Side-chain replacements in a minibinder against a DUF736 protein

The target was a DUF736 domain-containing protein from Sphingomonadaceae.

Target sequence: MPAIGYVTRDENGTFKGQLKTLSIRAEIAIVPNSRKANDVQPDYRVLAGDVEIGAGWMRRSEASGRDYVSLSLAAPEFGPRRLYANLGRAAGQDENVFAVLWNPAD

Starting binder sequence: GLTFAERAERFLKELFEKVKKGEASKQEWLDAFMSLLERAVFLGDKEAAKKLWSEYDKFMNYFYN

Computed backbone of the complex, before any changes:
């Protein structure tokens, strides 16, 4: 799965960084959903500036037992269809750096 | 008859088999999943959401993990 951006998790659990593709350069924040009222609602909101462009859910991989964040993004810049991605730990020494891993849908 | 949760689960299981055979795309599956999940959120249907996420985990493990 190719990386389309990188974000860093802060002490509040917010991930901040950039989406960076050939045509997209956007600052994003993946923010804990303080408005969550039940278990069905998303765990995170995804913002580009003041614009909400998606949502996130904390998941646990049954294969690895590791937690990850699943993302669904929608904006005209991504085309007519939703863009799906996961946050995965970036290789390296900093535990708080995560790659935005695009789930190519064919 | 079948509940929404049961119909959604059955639909995703059948679509998953089509994706494995190349008769449908991963995009089709993920879009169907997200649409059903949005409906479960709107209805507050916890059982539907649980089944949908269970199918999502299987799909991800097969194709991406």
């Amino acid at each position: 799965m190719p990386a389309i951006g990188y974000v860093t998790r802060d002490e509040n659990g917010t991930f901040k960084g950039q989406l960076k593709t050939l045509s997209i350069r956007a600052e994003i924040a993946i923010v804990p959903n303080s408005r969550k009222a039940n278990d069905v609602q998303p765990d995170y909101r995804v913002l580009a500036g003041d614009v909400e462009i998606g949502a996130g859910w904390m998941r646990r991989s049954e294969a690895s037992g590791r937690d990850y964040v699943s993302l669904s993004l929608a904006a005209p810049e991504f085309g007519p269809r939703r863009l799906y991605a996961n946050l995965g730990r970036a290789a390296g020494q900093d535990e708080n750096v995560f790659a935005v891993l695009w789930n190519p849908a064919d | 008859g079948l509940t929404f949760a049961e119909r959604a689960e059955r639909f995703l299981k059948e679509l998953f088999e089509k994706v494995k055979k190349g008769e449908a795309s991963k995009q089709e599956w993920l879009d169907a999943f997200m649409s059903l999940l949005e409906r479960a959120v709107f209805l507050g249907d916890k059982e539907a959401a649980k089944k949908l996420w269970s199918e999502y985990d299987k799909f991800m493990n097969y194709f991406y993990n």

All structures and effects on binding described here were computed, and none has been tested by experiment.

The first variant, M34V, altered a methionine in the binder's second helix that lay against the target's Trp57, Ser72, Arg82 and Tyr84. Modeling suggested that it loosened binding relative to the starting design, which remained the incumbent. The variant could not be placed reliably on the target. Valine, short and branched close to the backbone, probably could neither span this partly polar patch nor hydrogen-bond to it.

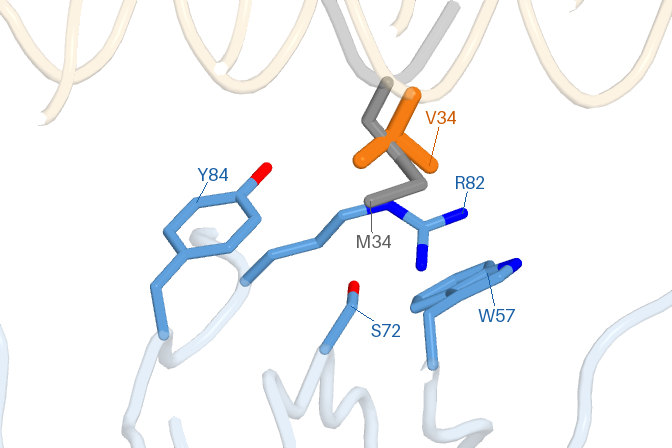
M34V is shown with target Trp57, Ser72, Arg82 and Tyr84, with the old side chain gray, the new one orange and target residues blue. Throughout, dashed lines are the polar contacts of just the one model drawn; the text goes by what most predictions agree on, which may be fewer bonds.

E38V, one turn along the helix, replaced a glutamate that formed a salt bridge with target Arg82. Engagement with the target likely faded, and the incumbent stayed. No dependable complex emerged, so the cause could have been the lost charge or valine's modest tendency to form helices.

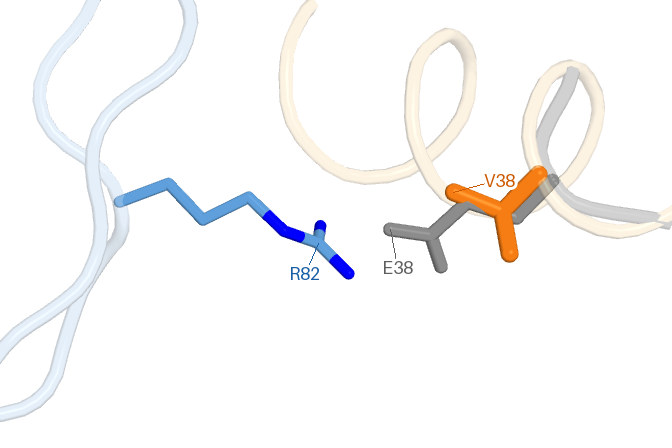
E38V is shown with target Arg82.

In the binder's third helix, Y56L replaced a tyrosine hydrogen-bonded to target Ser70. Predicted binding was worse than that of the incumbent, and the variant was dropped. Its position on the target was uncertain. Leucine lacks both the hydroxyl and the flat ring, and either loss might have mattered.

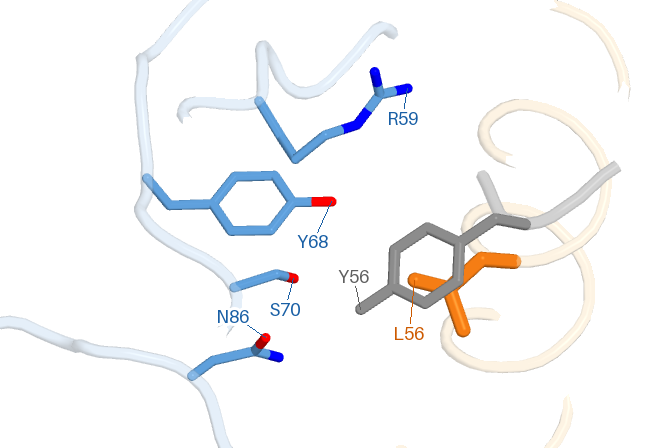
Y56L is shown with target Arg59, Tyr68, Ser70 and Asn86.

Y56F removed only the hydroxyl from the same tyrosine, the partner of target Ser70. With this replacement, affinity was expected to be about unchanged, and the incumbent was retained. Phenylalanine rested against Ser70 without a hydrogen bond. Taken with the leucine result, this implied that the ring mattered more than the hydroxyl.

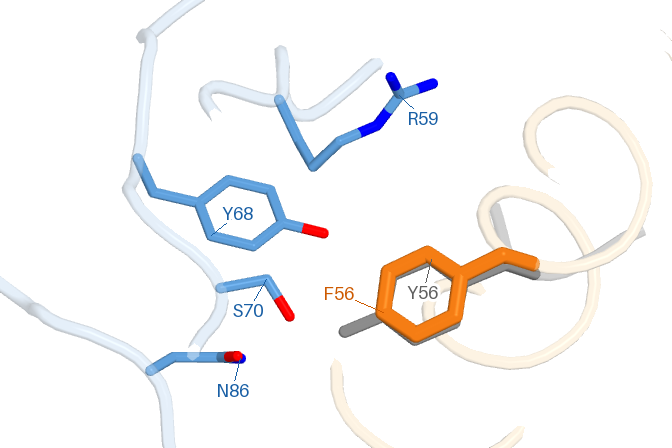
Y56F is shown with target Arg59, Tyr68, Ser70 and Asn86.

D31Y changed a second-helix aspartate that formed a salt bridge with target Arg81 and a hydrogen bond with target Tyr84. The calculation pointed to looser binding, so the aspartate stayed. No trustworthy arrangement of the two proteins was found. A large neutral ring may have been a poor fit where a compact polar group had sat.

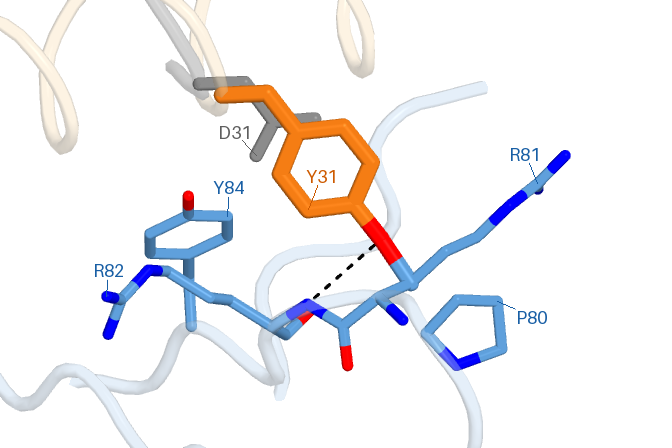
D31Y is shown with target Pro80, Arg81, Arg82 and Tyr84.

L30V shortened the neighboring leucine, which touched target Tyr84 and shared a backbone-mediated hydrogen bond with it. The variant's engagement likely weakened, and it was set aside. Here too the binding geometry was unresolved. Valine may have lacked the shape needed to support the tyrosine ring.

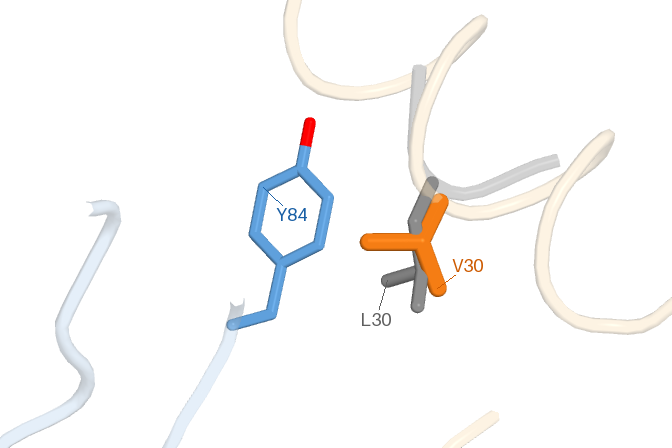
L30V is shown with target Tyr84.

V41G removed a side chain near the end of the binder's second helix that leaned on Val40 in a target loop. Predicted binding was far better than that of the incumbent, and this variant took its place. The backbone of the new glycine hydrogen-bonded to target Asn38 and Gln41. Elsewhere, binder Lys46 gained a salt bridge with target Asp39, and binder Asp31 gained a backbone-mediated hydrogen bond with target Tyr84. Removing the side chain probably let the loop come close enough to reach the binder's main chain.

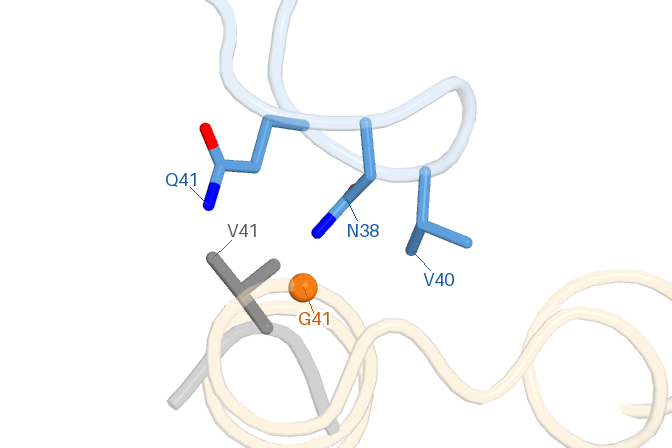
V41G is shown with target Asn38, Val40 and Gln41.

A40Q enlarged the adjacent binder alanine, which only grazed target Val40. Once it was in the sequence, computed affinity was much lower, and the alanine was kept. Glutamine also made only glancing contact with Val40, so the contacts did not explain the loss.

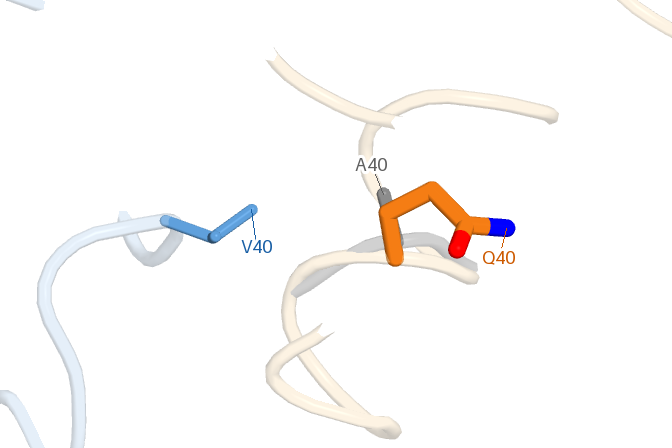
A40Q is shown with target Val40.

L30I exchanged the binder leucine beside target Tyr84 for its isomer. The modeled complex suggested much looser binding, and the incumbent stood. Isoleucine still touched Tyr84, but the backbone-mediated hydrogen bonds to it from binder positions 30 and 31 disappeared, as did the contact between binder Tyr64 and target Asn103. Since size and hydrophobicity were conserved, the likely cause was shape: isoleucine, like valine, branches next to the backbone.

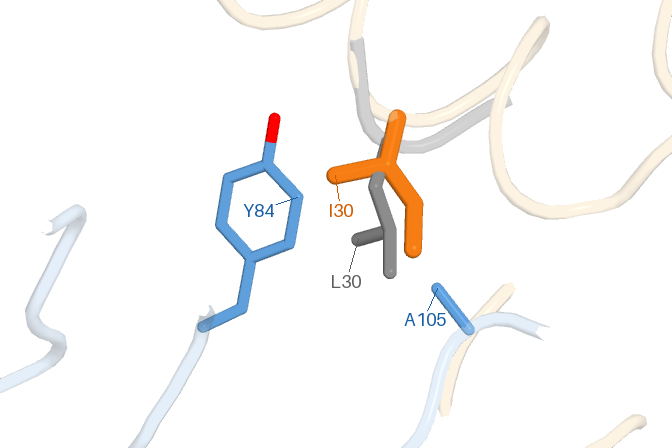
L30I is shown with target Tyr84 and Ala105.

K46E reversed the charge of the third-helix lysine that paired with target Asp39. Engagement likely remained about steady, and the lysine was retained. The glutamate sat near the like charge of Asp39 and touched target Val40. Either the salt bridge contributed little, as is common for exposed ion pairs, or the new contact offset its loss.

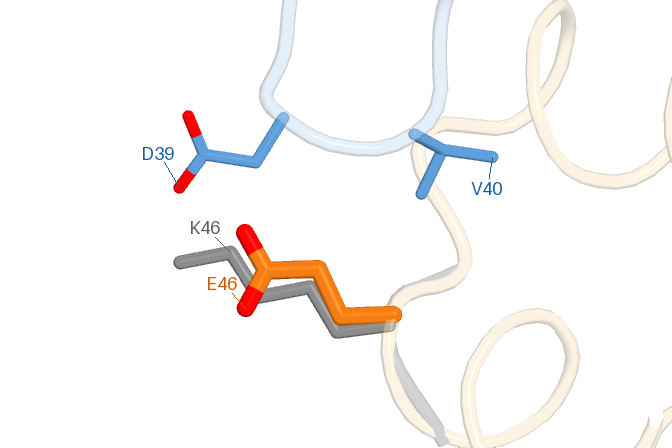
K46E is shown with target Asp39 and Val40.

Y56H put a smaller, polar ring in place of the binder tyrosine hydrogen-bonded to target Ser70. Binding was predicted to be better than that of the incumbent, and the replacement was carried forward alongside V41G. Histidine only brushed target Tyr68 and Ser70, and binder Asp57 lost its salt bridge with target Arg59. These contacts did not account for the gain, although the result agreed with a preference for a flat ring at this position.

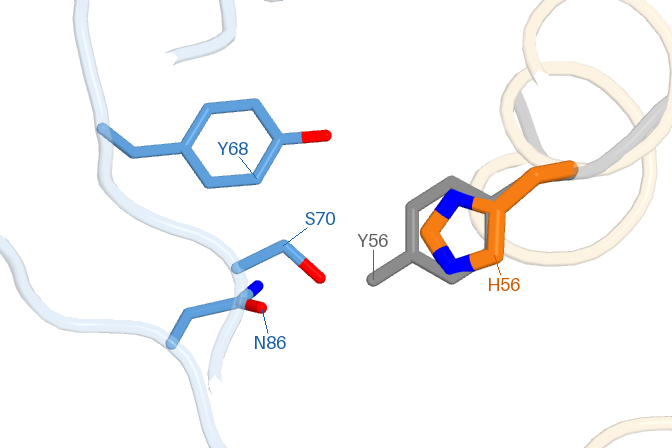
Y56H is shown with target Tyr68, Ser70 and Asn86.

L30N introduced an amide in place of the binder leucine that lay against target Tyr84. Affinity was expected to fall, and the variant was not adopted. Asparagine preserved both the contact and the backbone-mediated hydrogen bond with Tyr84, but binder Asp31 lost its corresponding bond. Across the replacements at position 30, the site appeared to need both leucine's shape and its nonpolar character.

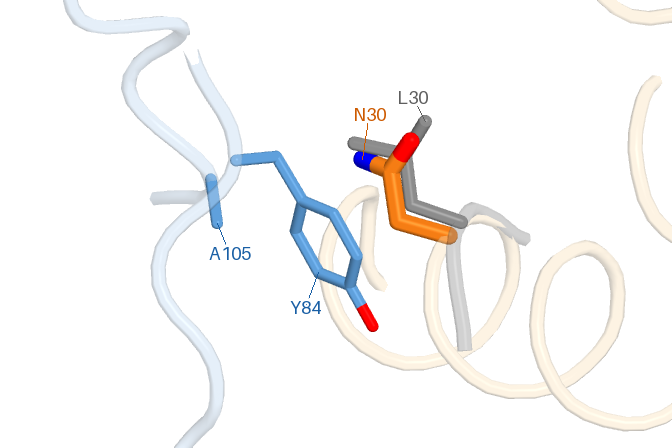
L30N is shown with target Tyr84 and Ala105.

A49W placed a large ring system on the third helix, where an alanine touched target Val40. Modeling indicated far looser binding, and the incumbent was unchanged. Tryptophan still touched Val40, and the salt bridge between binder Asp57 and target Arg59 returned. The contacts gave no clear reason for the decline, though the added bulk may have hindered the loop's close approach.

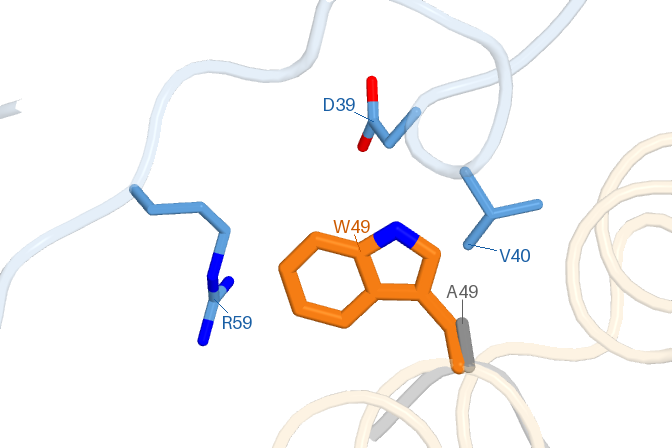
A49W is shown with target Asp39, Val40 and Arg59.

K26L replaced a second-helix lysine that rested against target Ala105. The variant's engagement likely held level, and it did not displace the incumbent. Leucine made the same contact, which suggested that a stretch of hydrocarbon sufficed here and that the charge added little.

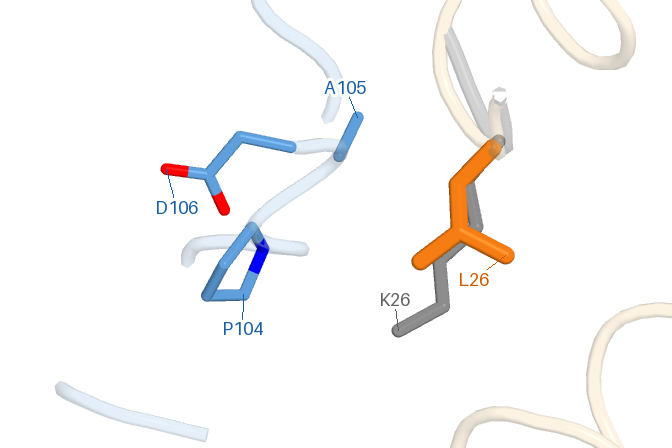
K26L is shown with target Pro104, Ala105 and Asp106.

D31E lengthened by one methylene the binder aspartate that, in the incumbent, hydrogen-bonded to target Tyr84 through side-chain and backbone interactions. Computed binding was far worse, and the aspartate stayed. Glutamate kept a hydrogen bond to Tyr84, touched target Arg82 and bonded to its backbone, while binder Met60 reached target Asn103. However, the backbone-mediated bonds to Tyr84 from binder positions 30 and 31 were gone. The longer side chain probably disturbed the fit around that tyrosine, at a cost the new contacts did not repay.

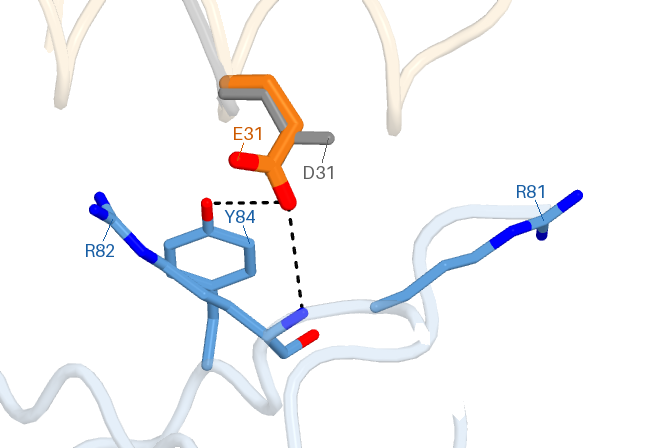
D31E is shown with target Arg81, Arg82 and Tyr84.

Y64F removed the hydroxyl from a tyrosine near the binder's C-terminus that touched target Met1, Asn103 and Pro104 and hydrogen-bonded to the backbone of Pro104. With this change, predicted affinity was much lower, and the tyrosine was kept. Phenylalanine preserved the ring contacts but lost the hydrogen bond, and binder Asp31 lost its backbone-mediated bond to target Tyr84. The hydroxyl, dispensable at position 56, here seemed to help anchor the binder.

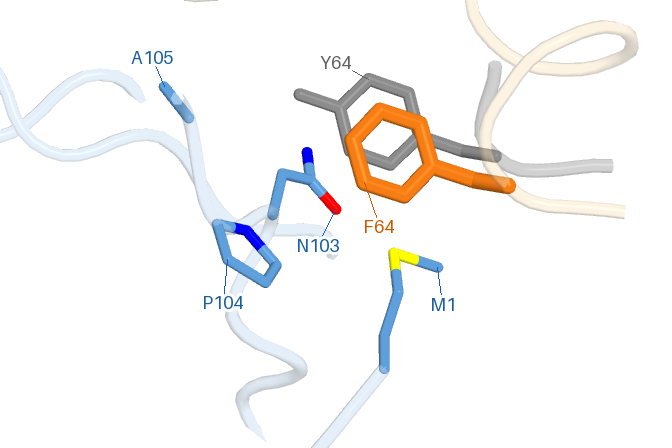
Y64F is shown with target Met1, Asn103, Pro104 and Ala105.

M34N substituted a short amide for the binder methionine that lay across target Trp57, Ser72, Arg82 and Tyr84. The modeled complex suggested tighter binding, and this variant became the incumbent. Asparagine hydrogen-bonded to Ser72 and still touched Arg82 and Tyr84, though no longer Trp57. The new bond, which valine could not have made, plausibly explained the gain. Binder Glu38 lost its salt bridge with Arg82, so that pairing appeared inessential in this design.

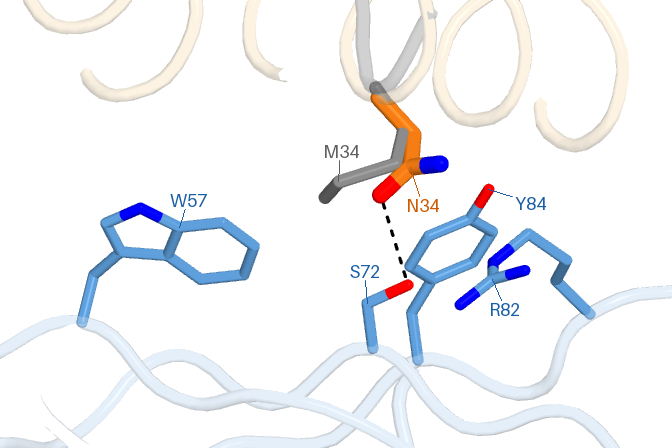
M34N is shown with target Trp57, Ser72, Arg82 and Tyr84.

Q27N shortened a second-helix glutamine that touched target Arg81 and Ala105, hydrogen-bonded to the backbone of target Arg82, and shared a backbone-to-backbone bond with Ala105. Engagement likely faded, and the glutamine was retained. Asparagine still touched Arg81 and Ala105 but made neither hydrogen bond, and binder Asn34 lost contact with Arg82. The shorter amide probably could not reach the target's main chain.

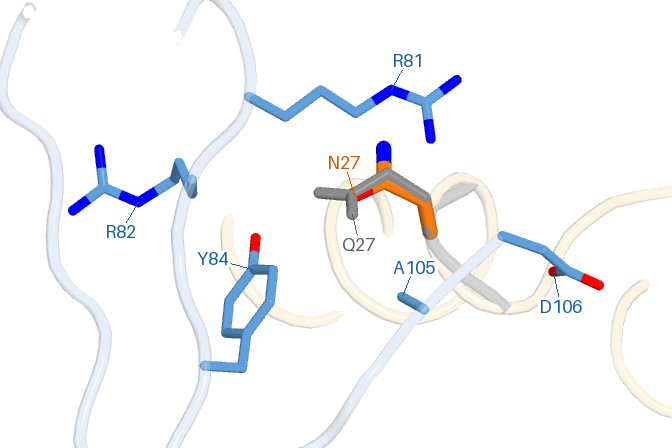
Q27N is shown with target Arg81, Arg82, Tyr84, Ala105 and Asp106.

The best design overall carried V41G, Y56H and M34N. It was predicted to bind far better than the starting design, and its interface was modeled with confidence.

Final binder sequence: GLTFAERAERFLKELFEKVKKGEASKQEWLDAFNSLLERAGFLGDKEAAKKLWSEHDKFMNYFYN

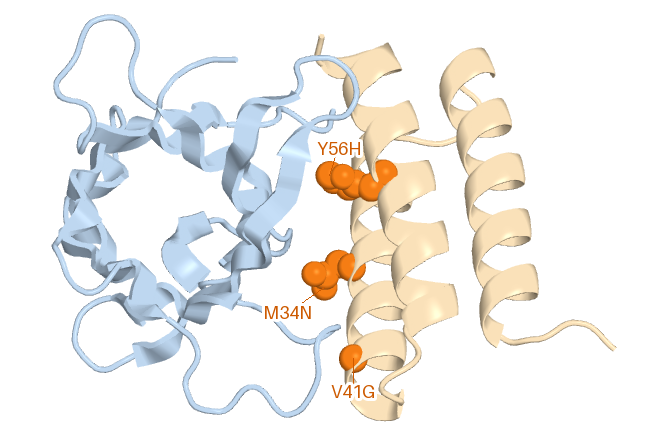
The whole final complex is shown with the target pale blue, the binder pale orange and the side chains that differ from the start as orange spheres.

The predictions favored a closely fitted group of binder residues around target Arg82 and Tyr84: glutamine at 27 to reach the target's backbone, leucine at 30, a short aspartate at 31, and asparagine at 34 to bond with Ser72. At the target loop from Asn38 to Gln41, they favored glycine at binder position 41 and small alanines at 40 and 49. Binder position 56 did best with histidine and tolerated the other rings tried, whereas position 64 needed the tyrosine hydroxyl for its bond to target Pro104. Binder Leu37 and Trp53 covered target Trp57 but were never varied.

Charge at binder positions 26 and 46 mattered little in the models. The changes they disfavored were valine at 30, 34 or 38, isoleucine or asparagine at 30, leucine at 56, and added bulk at 31, 40 or 49. Even conservative replacements at 27, 31 and 64 weakened predicted binding, which suggested that this target rewarded exact shape and hydrogen-bond reach more than added contact or salt bridges.